User: The target is the bacterial large ribosomal subunit protein bL17, and the binder is a nanobody.

Target sequence: MKNRKLGRDSAHRKALLRNLSTSLIVHGRIETTEKKAMELRSVADKLVTLAKRGDLHARREAAKIVFNVVADEKTGQTALQKLFDEVGPKYADRNGGYTRVIKTEMRRGDAAPMAIIEFV

Starting design: QVQLVESGGGSAQPGGSLRLSCAVSGSTDRIANMGWFRQAPGKQRELVARIYRDDGRTNYADSVKGRFTISRDNGWNTVYLQSNSLKPEDSAVYYCNVIVKADEGFGVNTYWGQGTQVTVSS

Predicted complex (target, then binder):
Amino acid sequence: MKNRKLGRDSAHRKALLRNLSTSLIVHGRIETTEKKAMELRSVADKLVTLAKRGDLHARREAAKIVFNVVADEKTGQTALQKLFDEVGPKYADRNGGYTRVIKTEMRRGDAAPMAIIEFV
Amino acid sequence: QVQLVESGGGSAQPGGSLRLSCAVSGSTDRIANMGWFRQAPGKQRELVARIYRDDGRTNYADSVKGRFTISRDNGWNTVYLQSNSLKPEDSAVYYCNVIVKADEGFGVNTYWGQGTQVTVSS
């Protein structure tokens, strides 16, 4: 099997990370494979850093990652709004390391090592 | 790099007003935004108001909309919070916050004042 990734595989992995990071913002914690949780840590760190900066350029950069979905149906708050208005300010005292990864049991179907990633 | 000195805290009667000030010294040319946060005992620190340098837009907590106004001087050396129609629920330590852009990329440096107590009588 070739180790070289096809363009389709790279685009699919990018879209998956976008979905996972959006879900992380909306819910504060998610379960996924251990490998994906580890990749998501650096994406989450970037998103929180952008939210702390908060300017238009940072919001545009975050919008390339965070999907335009509703986070709070009562208020109509979007995931991007939650990131900038709630998550960024919450971690203003912290310099990096905004998430933790907690290993869980293997998933029965495909035996994938699983983990929870959550904001600290 | 940047030092923050808050003033204007103290005691008020319900319905009263206080004007908080935060003097910013040091390297201010890379300030991206400034704001006010507050923390009541046993609660998490929450955003009160924020003002962005790039376009001057403001953001307020729902609990203070229409009562509080954030502003700044032309040089971005001082940020103010005009706090009108004060309620006992507004009692907290108020912190000035300044976010400074790093030289490269999207990194930031975050600066906080020591806090100033606002107490509104029951």

How does this design sit on the target?

Expert: All structures and binding outcomes here are computed, and none is measured. Numbering runs sequentially along each chain, with no antibody scheme.

The nanobody covers several helical residues and the loops beside them. Its N33, D54 and R57 hydrogen-bond to the target's backbone at R53, L56 and G54, respectively. In CDR3, F106 lies against the target's L50, R53, H57 and E61. The binder's R50 and N59 hydrogen-bond to the target's F84 backbone and D85, while its framework residues F37 and W112 rest on the target's P89 and A92.

User: What does R57->D in the binder's CDR2 do?

Expert: Predicted binding is much weaker. The arginine hydrogen-bonds to the target's G54 backbone, though it sits near the positive charge of the target's R59. Aspartate might seem a better neighbor, but it is short and cannot donate that bond, which may matter more. The mutant has no reliable placement, so the starting design remains the best design so far.

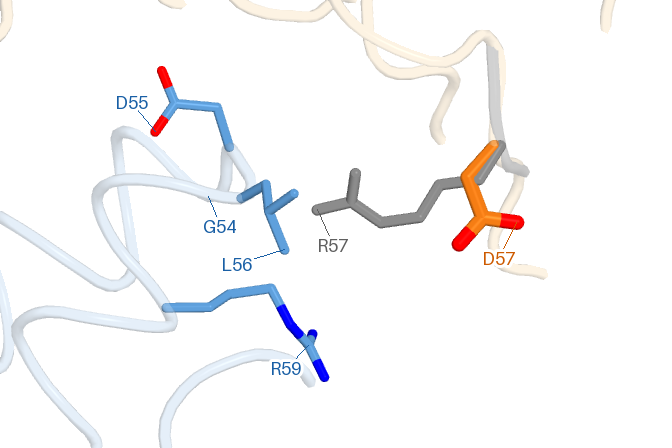
R57->D is overlaid on the earlier pose near target G54, D55, L56 and R59, with the old side chain gray, the new one orange and the target's residues blue. In every panel, a dashed line is a polar contact in that particular model; some don't hold up in repeat predictions, and the text doesn't count them.

User: What about D54->T, in the same loop?

Expert: This edit is predicted to impair binding. The binder's aspartate lies against the target's D55 and hydrogen-bonds to the L56 backbone. Threonine's shorter, branched side chain may not reproduce that geometry, although the mutant's position is too uncertain to tell.

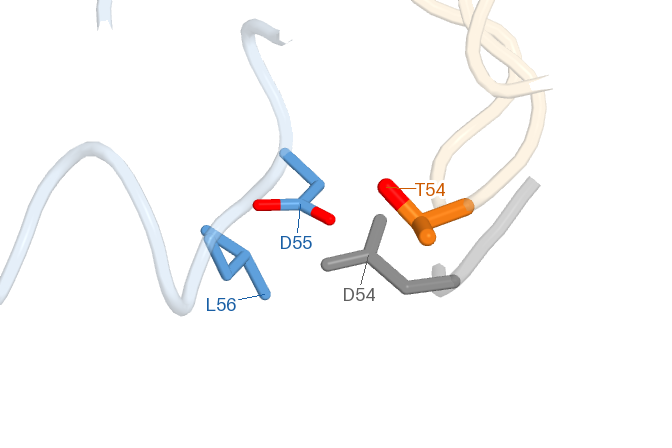
D54->T is shown beside target D55 and L56.

User: And N33->E in CDR1?

Expert: The modelled interaction gets far weaker, with no dependable pose. Asparagine's amide can donate a hydrogen bond to the backbone of the target's R53. Glutamate is longer and normally only accepts such bonds, so it probably fits poorly despite the basic target residues nearby.

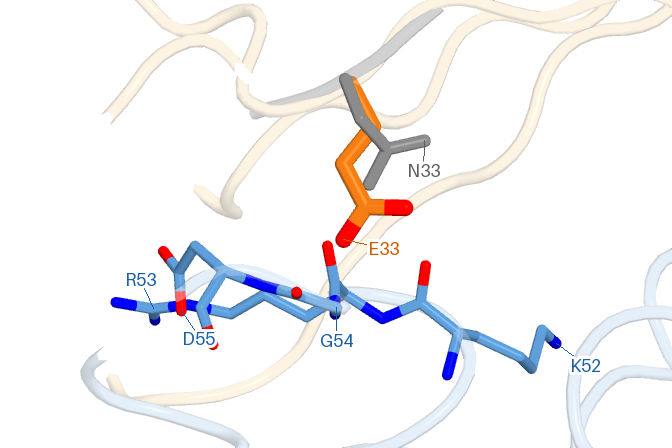
N33->E is superposed on the earlier pose, with target K52, R53, G54 and D55.

User: How does T110->E in CDR3 fare?

Expert: Predicted binding is about the same. Threonine rests against the target's A92, whereas glutamate forms a salt bridge with the target's K52. Meanwhile, the binder's F37 loses contact with the target's P89, and its V108 with K52. These losses may offset the gain, and the edit is not kept.

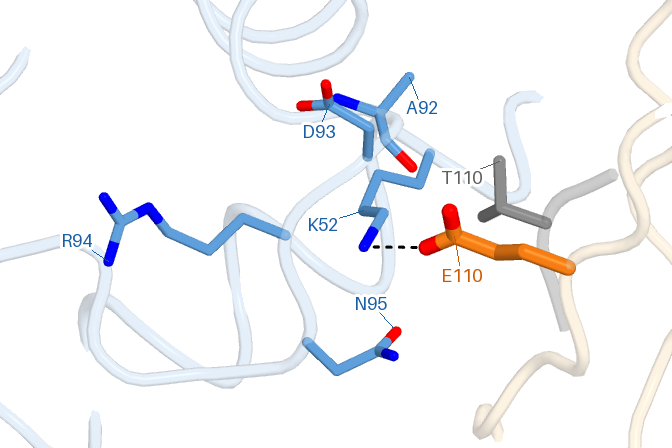
T110->E appears with target K52, A92, D93, R94 and N95.

User: What happens with T110->N?

Expert: The mutant is predicted to bind about as well as the starting design. Simple contact with the target's A92 gives way to a hydrogen bond to its backbone. A new bond need not be a net gain, since polar groups give up water to form it. Threonine stays.

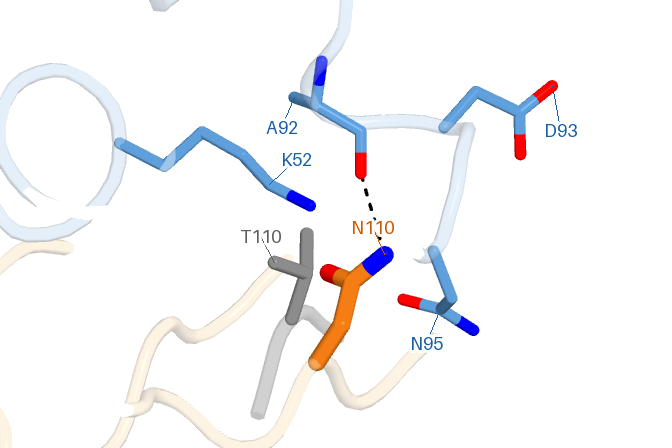
T110->N is drawn among target K52, A92, D93 and N95.

User: Back in CDR2, what does D54->R do?

Expert: It is predicted to weaken binding greatly, and the complex cannot be placed with confidence. Arginine could in principle pair with the target's D55, but it is long and a poor hydrogen-bond acceptor. It probably cannot replace aspartate's bond to the target's L56 backbone.

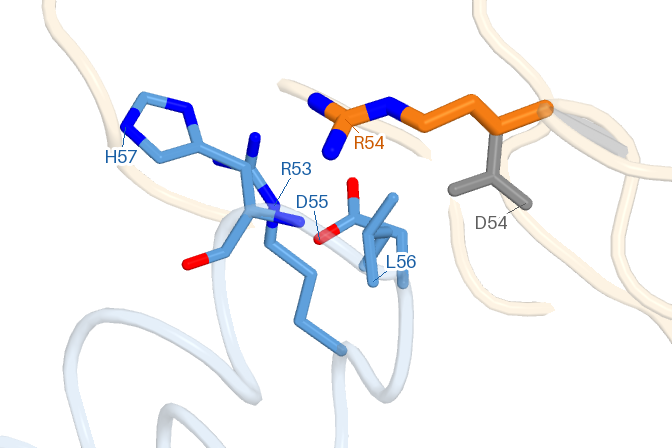
D54->R is laid onto the earlier pose beside target R53, D55, L56 and H57.

User: And R57->P?

Expert: This mutant is predicted to bind far worse, and its placement is uncertain. Proline has no donor to replace arginine's bond to the target's G54 backbone, and its ring may also distort CDR2.

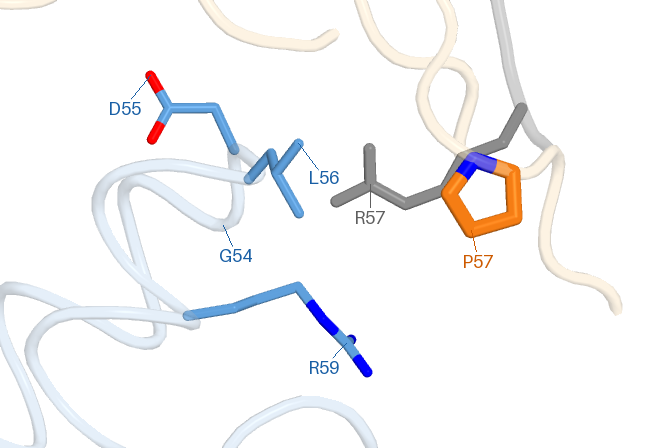
R57->P is overlaid on the earlier pose with target G54, D55, L56 and R59.

User: What about K101->Q in CDR3?

Expert: The modelled interaction is essentially unchanged. The binder's lysine lies against the target's R53, putting like charges together. Glutamine keeps the contact without the charge, which suggests that the repulsion costs little. The edit is not carried forward.

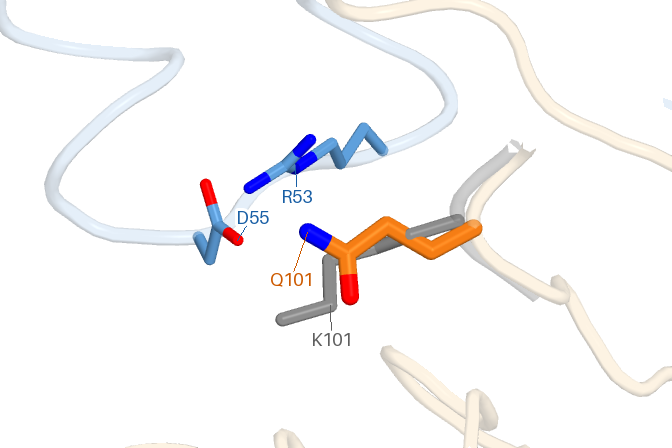
K101->Q is shown next to target R53 and D55.

User: How does D54->P do?

Expert: Predicted binding is much weaker, with no trustworthy pose. Proline cannot offer aspartate's side-chain hydrogen bond to the target's L56 backbone, and it restricts the loop. With threonine and arginine also falling short, this position seems to need aspartate's particular shape and chemistry.

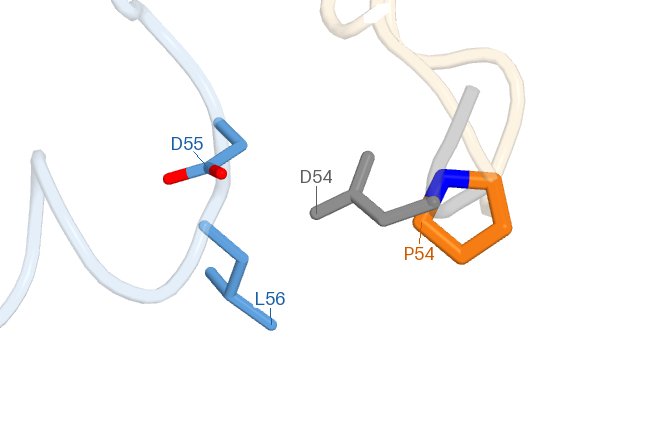
D54->P is drawn with target D55 and L56.

User: What does R57->S change?

Expert: The modelled interaction gets weaker, though less so than with aspartate or proline. Arginine's bond to the target's G54 backbone disappears, and serine makes no consistent contact with the target. It can donate a hydrogen bond, but is presumably too short to reach.

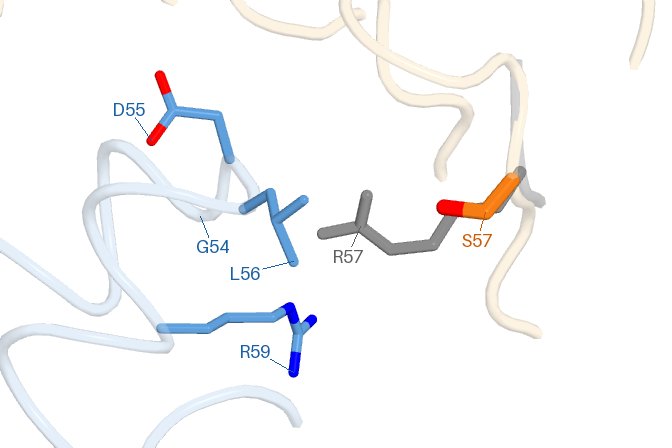
R57->S appears near target G54, D55, L56 and R59.

User: And T110->W?

Expert: That edit is predicted to impair binding severely. Threonine fits against the target's A92, while the tryptophan mutant has no reliable placement. The bulky double ring may be hard to accommodate, but without a pose this remains a guess.

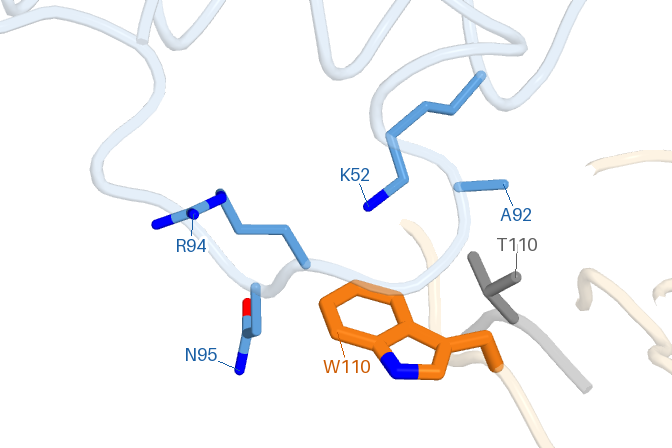
T110->W is shown with target K52, A92, R94 and N95.

User: What happens with R57->L?

Expert: The mutant is predicted to bind much worse, and where it sits is unclear. Leucine cannot hydrogen-bond to the target's G54 backbone through its side chain. All these replacements remove the like charge near the target's R59, yet all do worse, so arginine's reach and bonding appear to outweigh the repulsion.

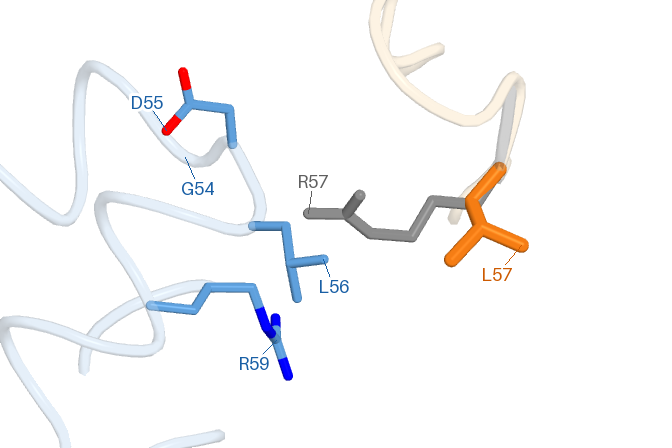
R57->L is superposed on the earlier pose near target G54, D55, L56 and R59.

User: What about N33->I?

Expert: Predicted binding is far weaker, again without a dependable pose. Isoleucine is close to asparagine in size but has no polar group for the target's R53 backbone. Together with the glutamate mutant, this suggests a need for a compact hydrogen-bond donor.

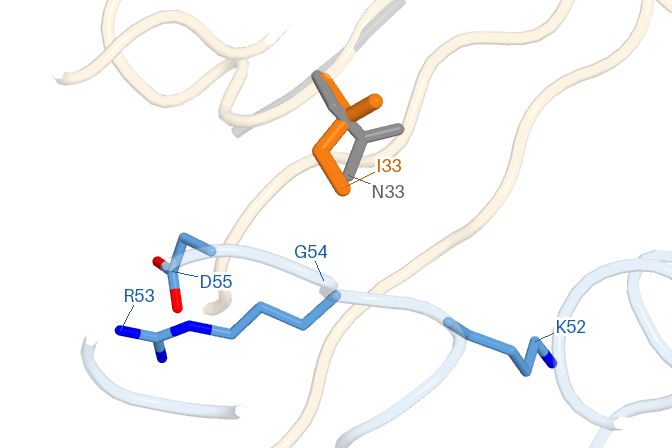
N33->I is laid onto the earlier pose with target K52, R53, G54 and D55.

User: How does T110->Y fare?

Expert: It is predicted to leave binding about where it is. Tyrosine trades threonine's contact with the target's A92 for contact with D93 and N95. A large ring can therefore fit, so size alone does not explain the tryptophan result. The starting design is still the best design so far.

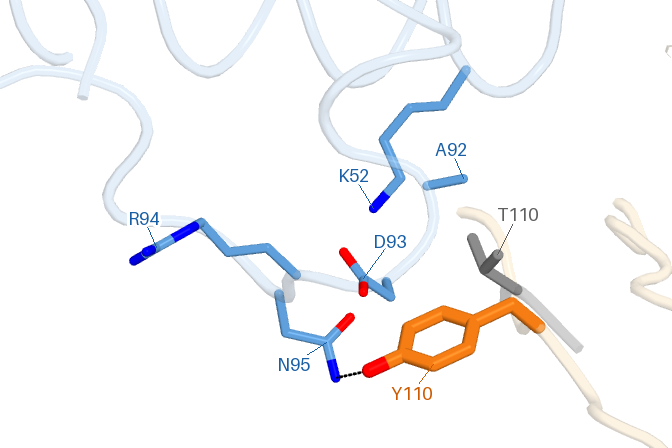
T110->Y is drawn among target K52, A92, D93, R94 and N95.

User: What does V100->Q in CDR3 do?

Expert: Predicted binding is stronger, and this mutant becomes the best design so far. Neither valine nor glutamine touches the target consistently, so the contacts do not explain the gain. An indirect effect on the shape of CDR3 is one possibility.

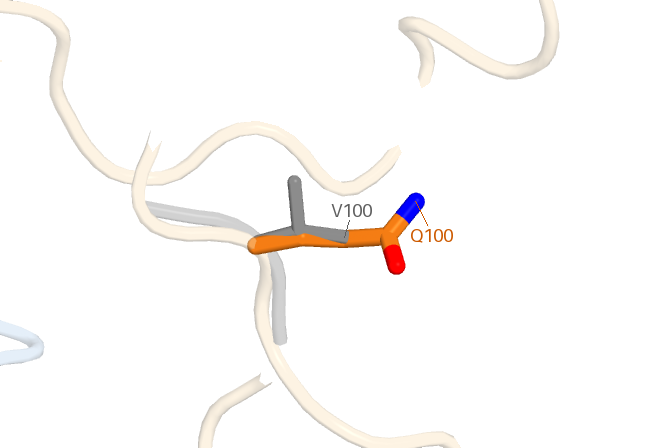
V100->Q is shown with no target residue close enough to draw.

User: And adding T110->S to that design?

Expert: The edit is predicted to strengthen binding, and it is kept. With Q100 in place, the binder's T110 only grazes the target's K52, A92 and N95, whereas serine hydrogen-bonds to the A92 backbone. Losing the methyl group may let the hydroxyl settle into position. Asparagine also bonds to that backbone without a gain, though in the V100 background, so the bond alone may not explain the result.

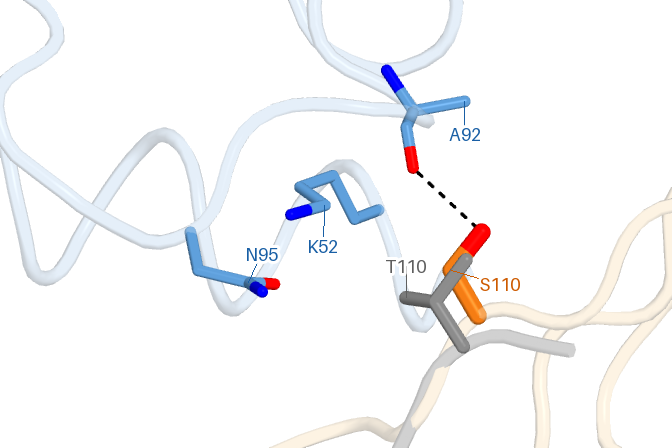
T110->S appears beside target K52, A92 and N95.

User: Which design is best overall?

Expert: The one carrying V100->Q/T110->S. It is predicted to bind far better than the starting design, with moderate confidence in the modelled interface.

Final design: QVQLVESGGGSAQPGGSLRLSCAVSGSTDRIANMGWFRQAPGKQRELVARIYRDDGRTNYADSVKGRFTISRDNGWNTVYLQSNSLKPEDSAVYYCNVIQKADEGFGVNSYWGQGTQVTVSS

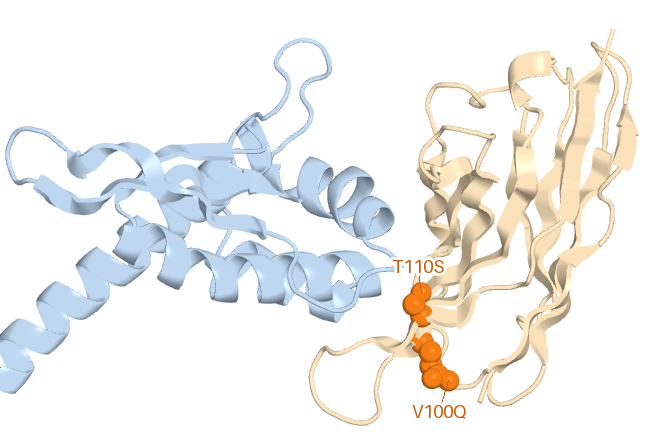
The whole final complex is shown with the target pale blue, the binder pale orange and the side chains that differ from the start as orange spheres.

User: What does this target want from a binder?

Expert: The predictions favor hydrogen bonds to the target's backbone from K52 to L56. On the binder, that means a compact amide at N33, a short carboxylate at D54 and a long donor at R57. Every replacement tried at these positions is predicted to weaken binding, even those that look attractive by charge.

The binder's F106 and V108 supply nonpolar contact around the target's R53, with F37 and L47 at the target's P89 and W112 at its A92 and D93. None of these is edited, so their importance is inferred from contacts alone.

Gains in predicted binding come from CDR3: glutamine at 100, for reasons the contacts do not show, and then a small hydroxyl at 110, facing the target's A92 backbone. The predictions argue against tryptophan at 110, and against giving up a backbone hydrogen bond merely to improve the pairing of charges.